Antibody edits against an antibiotic biosynthesis monooxygenase from Actinomycetes

Target sequence: MSVIMIAEVAGADATFIDAMRAAGVAEALATRPGFVSHISGAADSGYRVVEVWESREAHQDWVDKVVLPNMPPGAPAPTTEYIDLLMAVPEG

Starting antibody Fv, numbered sequentially along each chain: VH: QVQLQQSGAELARPGASVKLSCKASGYTFTIYEIQWLKQRPGQGLEWIGAILPGNGITKFTQKFKDKATLTADKSSTTAYMQLSSLASEDSAVYYCARRDLELNALEYWGQGTTLTVSS VL: QAVVTQESALTTSPGETVTLTCRSSTGAVISGYYVNWVQEKPDHLFTGLIGGTSNRIPGVPARFSGSLIGDKAALIITGAQTEDEAIYFCALRYGAYWVFGGGTKLTVL

Computed backbone of the complex, before any changes:
């Protein structure tokens, strides 16, 4: 079952995405098996990420194999929540 | 079809400089780090440093930070290593290798460039 | 700087299982070192075998596996072939830097 993944990197601002693009992670995400969509932005509390994945396992594999090995040193651990996907518009 | 094609053998005199090249193809050059390594005869591999071509950020071991200069040309998808103040101990085979984002795998290697420094 | 130590040479026979080891001077080898195993064949032909301790790189024969055993990293060749005669390097990543072992010459007789 597809999932909505919601994460936040506490205290991070808009420069967080520049670091991930510079490391090449954003381009690698676009072709990752099981990836569906990504939106993110800077909130007052931190950098917030919402993604859709075909499964929790696909997202976890992405994190373990690509995200964590390429995180900048000292980056705070993001909070992560998974919600079952019930509806998307546009459907995809 | 990821390929790293290195420049041909070099012969240099002590005190000179040489610039070695590593032409990349088959992938997005700017987002993968290029590693540079040295192998002397009968010895293991020695990591020199790395460059991320997209932003030009480099890293070196302390031993090589004053010996090697790493650059990258995005338009030709070519990484370069310049070695300065050459001495006999710089005679070696030099490799480039690409670091994959997945688990930091060193999957793809160039064929090596032999440098001979003759006195 | 950390030192990475490997057996200098090992001999095996076709069909046998052989284990190559890789030790860090800093203590136990951990998953955070992203251990790589790389094969060198004649004429400086280098190819990656294993990344991230145990992840077999695509196209690498299934007889190659990687793991942590005790305080060391290990490359295990289950059912060695004559074409496996080569030099095998392990590499550990300490933060942003790589340190390579001296290499193990594997002879298959």
């Amino acid at each position: 079952m597809s999932v909505i993944m919601i994460a936040e990197v506490a205290g991070a601002d808009a420069t967080f995405i520049d670091a991930m693009r510079a490391a090449g992670v954003a381009e690698a995400l676009a072709t990752r098996p099981g990836f569906v969509s990504h939106i993110s932005g800077a909130a007052d509390s931190g950098y917030r990420v919402v993604e859709v994945w075909e499964s929790r396992e696909a997202h976890q594999d992405w994190v373990d194999k690509v995200v964590l090995p390429n995180m900048p040193p000292g980056a705070p651990a993001p909070t992560t929540e998974y919600i079952d996907l019930l509806m998307a518009v546009p459907e995809g | 079809q990821v390929q790293l094609q290195q420049s041909g053998a070099e012969l240099a005199r002590p005190g000179a400089s040489v610039k070695l090249s590593c032409k990349a193809s088959g992938y997005t050059f700017t987002i993968y780090e290029i590693q540079w390594l040295k192998q002397r005869p009968g010895q293991g591999l020695e990591w020199i440093g790395a460059i991320l071509p997209g932003n030009g950020i480099t890293k070196f071991t302390q031993k090589f930070k004053d010996k090697a200069t790493l650059t990258a040309d995005k338009s030709s998808t070519t990484a370069y290593m310049q070695l300065s103040s050459l001495a006999s101990e710089d005679s070696a085979v030099y490799y480039c290798a690409r670091r994959d984002l997945e688990l930091n795998a060193l999957e793809y290697w160039g064929q090596g460039t032999t440098l001979t420094v003759s006195s | 700087q950390a030192v990475v130590t490997q057996e200098s040479a090992l001999t095996t026979s076709p069909g046998e299982t052989v284990t190559l080891t890789c030790r860090s001077s800093t203590g136990a080898v951990i998953s955070g070192y992203y251990v790589n195993w790389v094969q060198e064949k004649p004429d400086h032909l280098f190819t990656g075998l294993i990344g991230g301790t145990s992840n077999r790189i695509p196209g690498v024969p299934a007889r190659f596996s990687g793991s942590l055993i005790g305080d060391k990293a290990a490359l295990i060749i289950t059912g060695a072939q004559t074409e496996d005669e080569a030099i095998y390097f392990c590499a550990l990543r300490y933060g942003a830097y790589w340190v390579f072992g001296g290499g193990t010459k594997l002879t298959v007789l």

All structures and binding effects here are computed estimates, untested by experiment.

What happens when VH E33N is paired with VL Y34H? VH E33 has no stable contact with the target, while VL Y34 rests against target P69.

Result: The pair is predicted to weaken binding, so the starting design remains the template, the best design so far. No reliable pose emerges. Histidine may cover the proline less well than tyrosine, but either edit could be responsible.

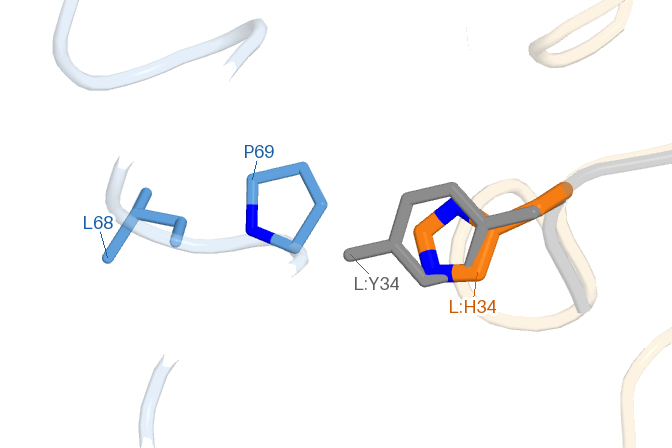
VL Y34H overlaid on the template pose near target L68 and P69, with the old side chain gray, the new one orange and target residues blue. In every panel, a dashed line is a polar contact in that particular model; some don't hold up in repeat predictions, and the text doesn't count them.

What do VH R99G and L103F do in CDR-H3? R99 hydrogen-bonds to target N70, and L103 lies against target K65, sharing a backbone hydrogen bond with it.

Result: The modelled interface deteriorates, and its geometry becomes uncertain. Glycine cannot supply arginine's side-chain bond, and phenylalanine may fit poorly in the leucine's place.

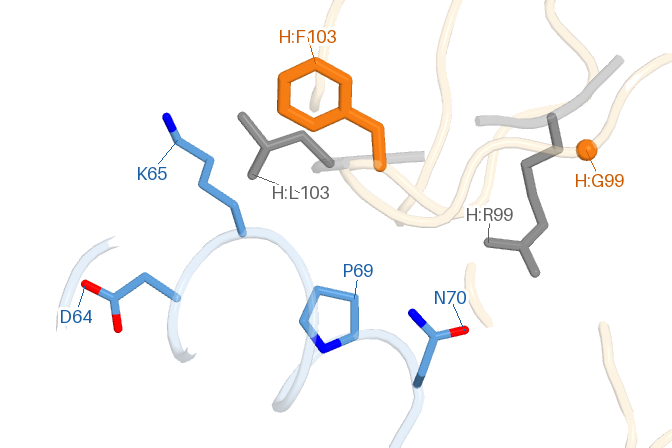
VH R99G and L103F with target K65 and N70.

How does VH L103M fare alongside N104K? L103 contacts target K65, and N104 only grazes target P69.

Result: Binding is predicted to weaken, with no dependable placement of the antibody. Methionine is more flexible than leucine, and lysine adds positive charge near target K65; either might unsettle the loop.

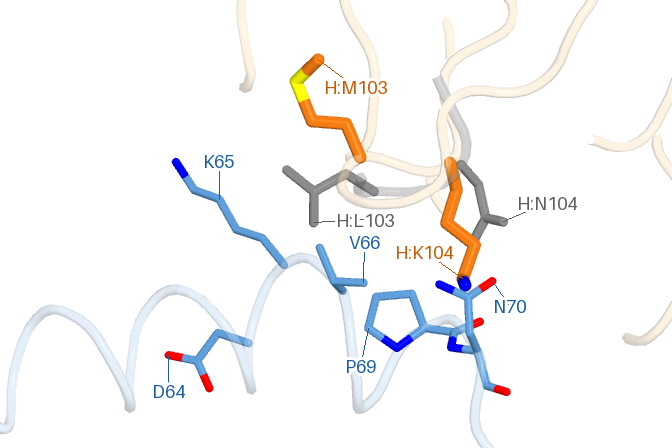
VH L103M and N104K overlaid on the template pose near target K65 and P69.

What is the effect of VH I31G alone? This CDR-H1 isoleucine packs against target G24 and E27.

Result: Removing the side chain is predicted to weaken binding, and the pose is uncertain. Glycine probably leaves a gap against the target and makes the loop more mobile.

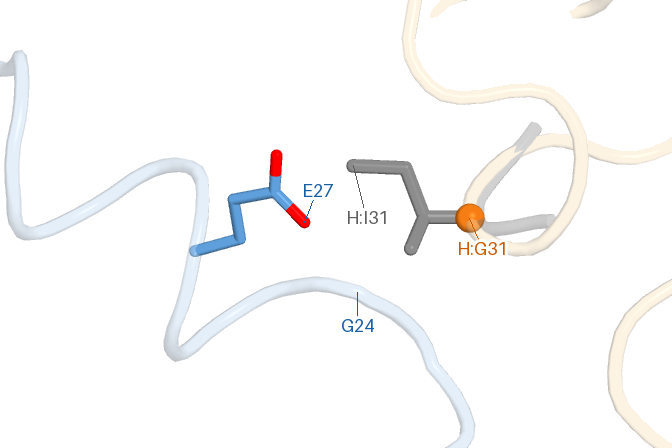
VH I31G overlaid on the template pose near target G24 and E27.

What follows from VH L52Q and N55E in CDR-H2? Both original residues just brush target A22.

Result: The modelled interface improves, and this candidate becomes the template. Q52 lightly touches target A22, A23 and G24, while E55 packs against A22. Longer polar side chains seem to reach this helix better, though their contributions cannot be separated.

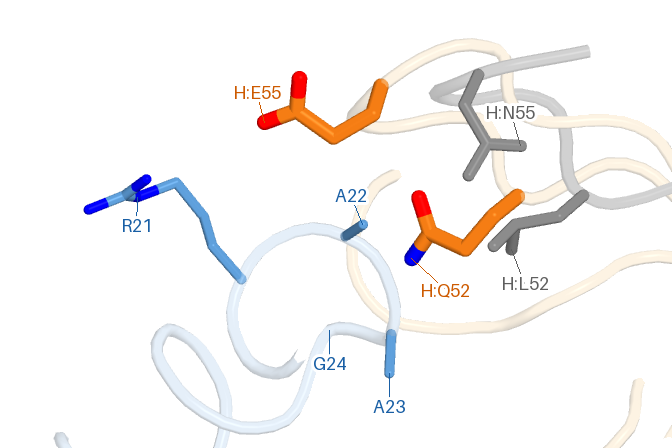
VH L52Q and N55E with target R21, A22, A23 and G24.

How does the template respond to VH T30W and E102Q? T30 hydrogen-bonds to target E27. E102, in CDR-H3, forms salt bridges with target R32 and K65 and also packs against K65.

Result: Predicted binding weakens sharply, and no trustworthy pose is found. Neutral glutamine cannot form those salt bridges, and tryptophan replaces a small hydroxyl-bearing residue with a bulky ring, so both edits are plausible causes.

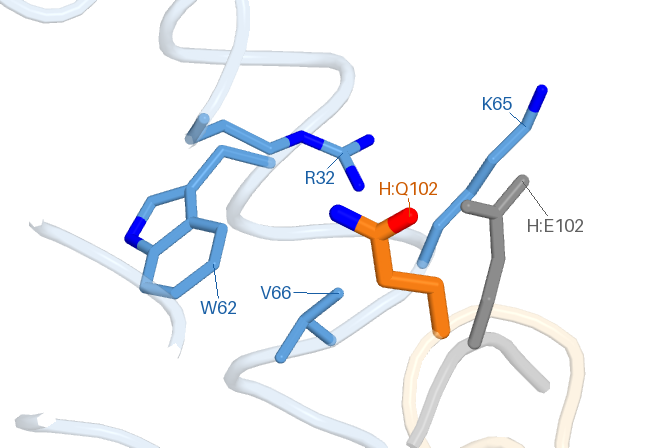
VH E102Q overlaid on the template pose near target R32 and K65.

What about VH I31N with VL R93L? VH I31 now sits against target E27 and A28, and VL R93, in CDR-L3, hydrogen-bonds to the backbone of target P69.

Result: The modelled interface deteriorates greatly, leaving the pose unresolved. A nonpolar contact residue turns polar while a hydrogen-bond donor turns nonpolar, and either swap could be costly.

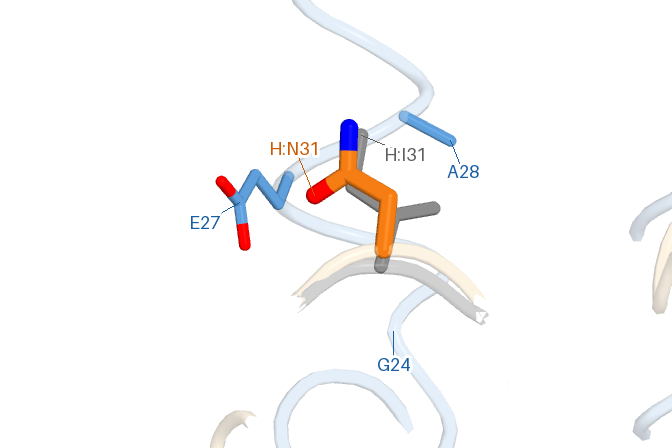
VH I31N overlaid on the template pose near target E27 and A28.

Where do VH T30V and L103Y lead? T30 bonds to target E27, while L103 meets target K65 through both packing and a backbone hydrogen bond.

Result: Together they are predicted to weaken binding severely, with no convincing pose. Valine has threonine's shape but lacks its hydroxyl, and tyrosine may crowd CDR-H3.

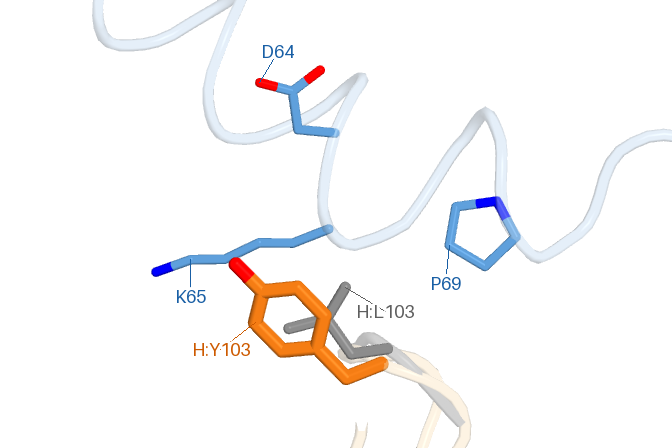
VH L103Y with target D64, K65 and P69.

What does VL Y34V do by itself? The tyrosine, in CDR-L1, lies against target P69.

Result: The edit is predicted to weaken binding, and the antibody's placement is unreliable. Aromatic rings pack well on proline, and valine is probably too short to replace that contact in this template.

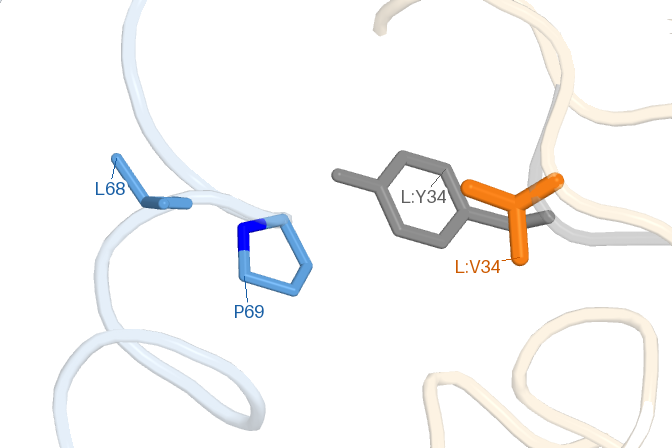
VL Y34V overlaid on the template pose near target L68 and P69.

How do VH I31V and VL Y34F compare with the template? The isoleucine contacts target E27 and A28, and the tyrosine contacts target P69.

Result: The modelled interface deteriorates. Both new residues keep those contacts, but VH N104 loses a hydrogen bond to the backbone of target P69. Trimming a methyl group and a hydroxyl may shift the fit enough to affect CDR-H3.

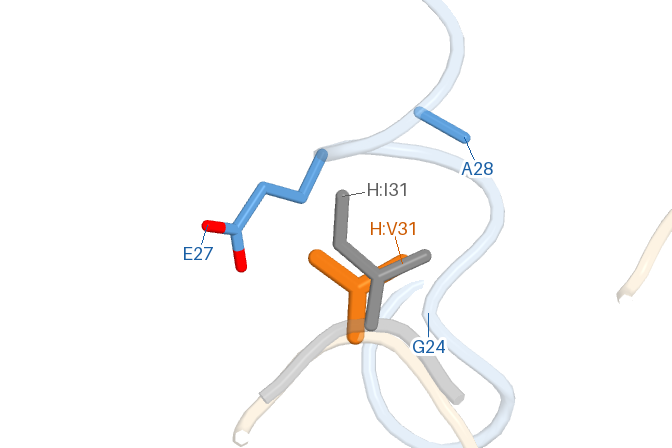
VH I31V with target G24, E27 and A28.

What comes of VH T30F and L101W? T30 hydrogen-bonds to target E27, and the backbone of L101 to target N70.

Result: A large weakening of binding is predicted, without a reliable pose. Phenylalanine cannot make threonine's bond, and tryptophan's bulk may push the CDR-H3 backbone away from target N70.

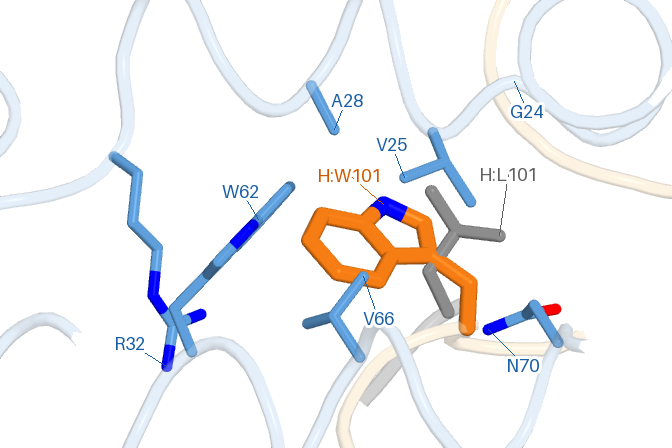
VH L101W overlaid on the template pose near target G24, V66 and N70.

What if VH E33N accompanies VL Y34V? VH E33 still has no lasting target contact, and VL Y34 packs against target P69.

Result: This combination is predicted to strengthen binding and becomes the template. VH N33 hydrogen-bonds to the backbone of target A22, while VL V34 makes no stable contact. VH Q52 gains packing on target G24 and E27, and VH E55 moves from target A22 to R21. The contact of VH I31 with target E27 and the salt bridge of VH E102 with target K65 are lost.

Because VL Y34V alone fares worse on the same template, VH E33N makes the difference here, probably because an amide can donate a bond to a backbone carbonyl and glutamate cannot. Context matters, however: the same edit brings no gain with VL Y34H in the starting design.

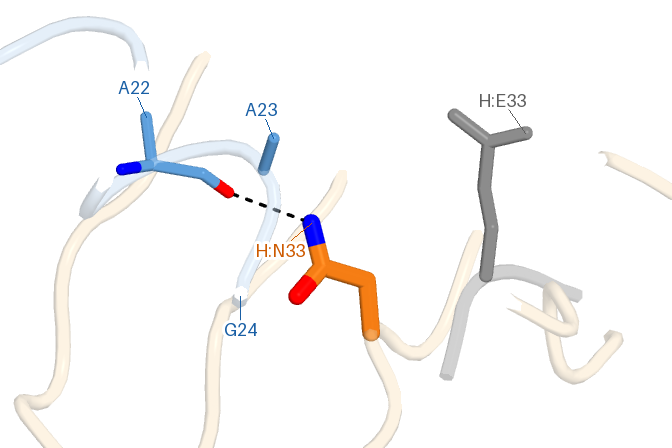
VH E33N with target A22, A23 and G24.

What does VH Y32H change? This CDR-H1 tyrosine makes no consistent contact with the target.

Result: The modelled interface improves, and the edit joins the template. Histidine has no stable contact either, but VH I31 regains target E27 and VH Q52 packs against target A22. The effect appears indirect, perhaps through the way the neighbouring loops settle.

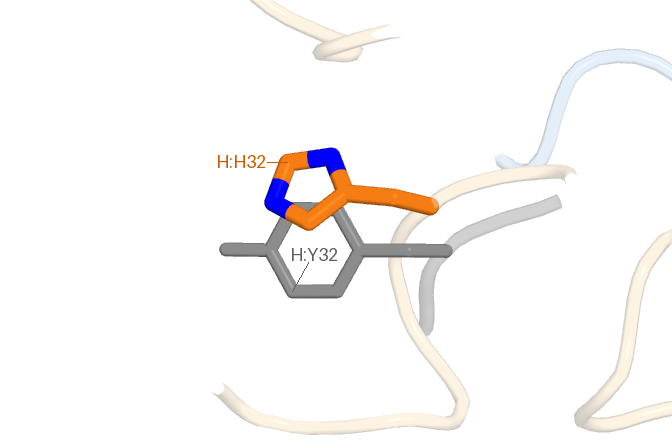
VH Y32H, with no target residue close enough to draw.

How does VH I57V perform? The isoleucine, in CDR-H2, covers target R21 and A22.

Result: Shortening it is predicted to weaken binding. Valine keeps A22 but loses R21. VH T30 and K59 gain packing on target E27 and A22 respectively, while VH Q52 loses A22 and VH E55 loses E27. Isoleucine's extra carbon seems to help span the helix surface.

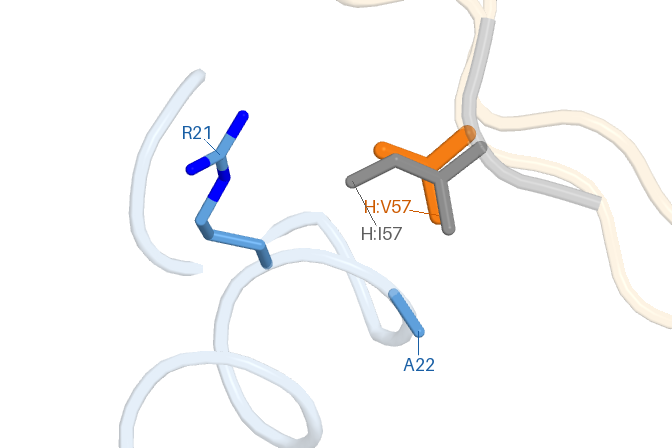
VH I57V with target R21 and A22.

What happens with VH L101E and E102Y? L101 packs against target G24 and V66, and its backbone bonds to N70. E102 forms a salt bridge with target R32 and lies against K65 and V66.

Result: The modelled interface deteriorates markedly, and the pose cannot be trusted. The likely costs are a charge in a nonpolar spot and the removal of target R32's acidic partner.

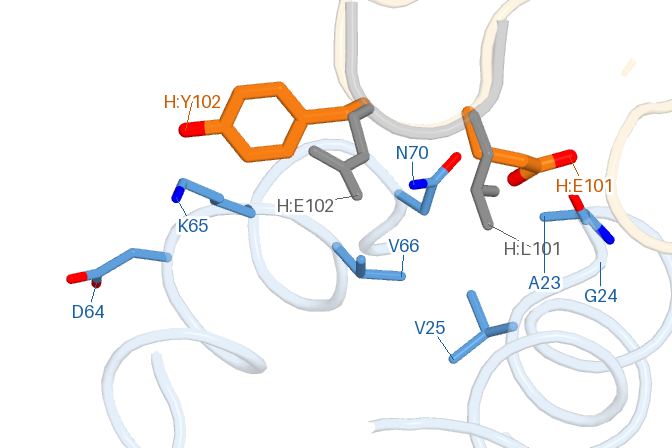
VH L101E and E102Y overlaid on the template pose near target G24, K65, V66 and N70.

What does VH I57V do together with VL R93T? VH I57 contacts target R21 and A22, while VL R93 now only skims target A23, P69 and N70.

Result: Predicted binding is much weaker, with no settled pose. The drop exceeds that of VH I57V alone, suggesting that the long arginine matters despite its light contacts.

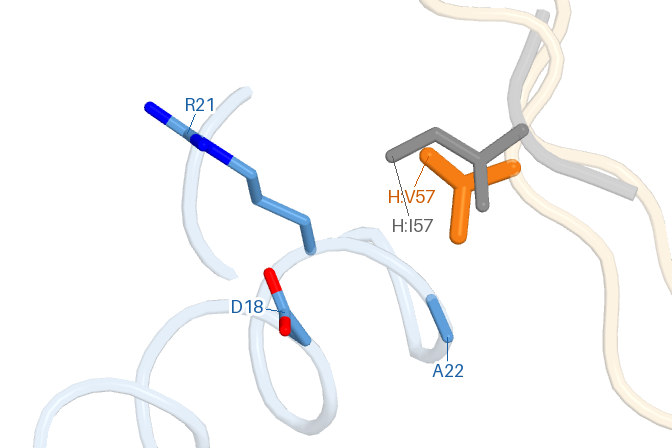
VH I57V with target D18, R21 and A22.

How do VH G54A and R99A play out? G54 is in faint contact with target E27, and R99 hydrogen-bonds to both target N70 and the backbone of A23.

Result: These edits are predicted to weaken binding substantially, and the pose is uncertain. Alanine cannot bridge the two target segments as arginine does, and replacing glycine may also strain CDR-H2.

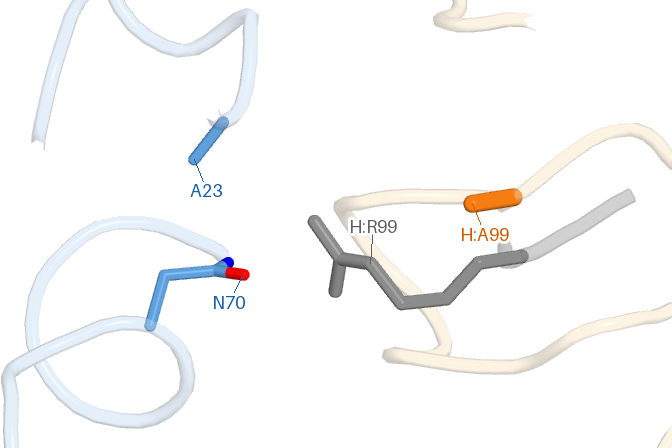
VH R99A with target A23 and N70.

What is the effect of VH N104Q with VL V29S? VH N104 hydrogen-bonds to the backbone of target P69, and VL V29 has no steady target contact.

Result: The modelled interface improves, and both edits are kept. VH Q104 packs against target P69 and bonds to N70, while VL R93 takes up a bond to the P69 backbone. VL S29 makes no stable contact. Glutamine's extra reach is a plausible explanation, but an indirect contribution from the serine cannot be excluded.

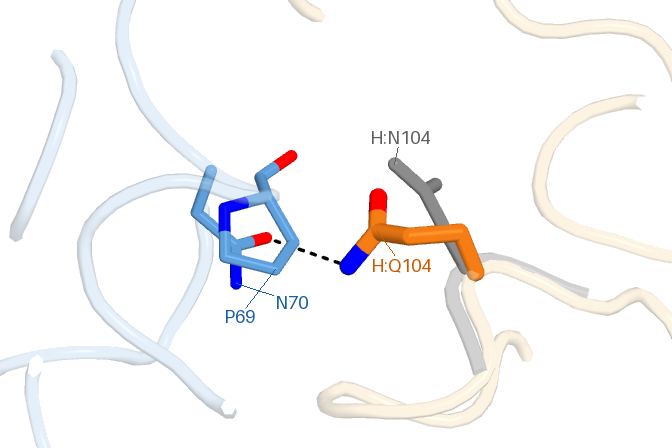
VH N104Q with target P69 and N70.

This last candidate is the best overall, with a confident pose and predicted binding far stronger than at the start. It carries VH Y32H, E33N, L52Q, N55E and N104Q, and VL V29S and Y34V.

Final sequence: VH: QVQLQQSGAELARPGASVKLSCKASGYTFTIHNIQWLKQRPGQGLEWIGAIQPGEGITKFTQKFKDKATLTADKSSTTAYMQLSSLASEDSAVYYCARRDLELQALEYWGQGTTLTVSS VL: QAVVTQESALTTSPGETVTLTCRSSTGASISGYVVNWVQEKPDHLFTGLIGGTSNRIPGVPARFSGSLIGDKAALIITGAQTEDEAIYFCALRYGAYWVFGGGTKLTVL

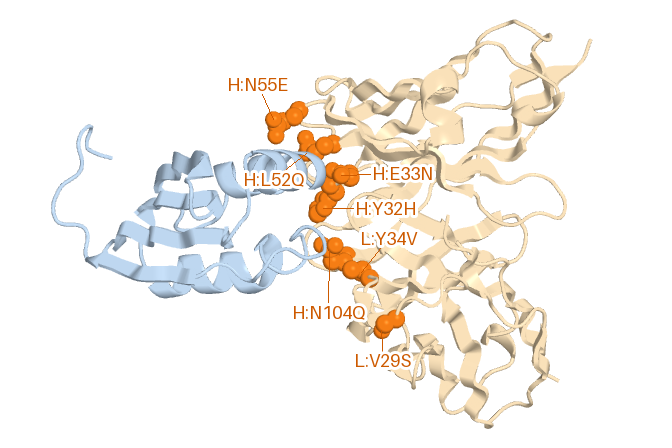
The final complex, with the target pale blue, the antibody pale orange and side chains that differ from the start as orange spheres.

What does this target want from a binder? Along target R21 to A28, the predictions favor isoleucines at VH 31 and 57 for packing, an amide at VH 33 for the A22 backbone, and longer polar residues at VH 52 and 55. VH E55 forms a salt bridge with target R21, although it also lies near the like charge of E27.

In CDR-H3, they favor arginine at VH 99 to link target A23 and N70, leucine at VH 101 against G24 and V66, an acid at VH 102 for R32, and glutamine at VH 104 for P69 and N70. VL R93 bonds to the target P69 backbone, and VL Y94 packs against P73.

The predictions argue against shortening either isoleucine. They also disfavor replacing VH T30, R99, L101, E102, L103 or VL R93, particularly with aromatic bulk or side chains that forfeit a polar bond, though that evidence comes entirely from paired edits. Combinations deserve their own evaluation, since an edit that weakens predicted binding alone, such as VL Y34V, can belong to a better design.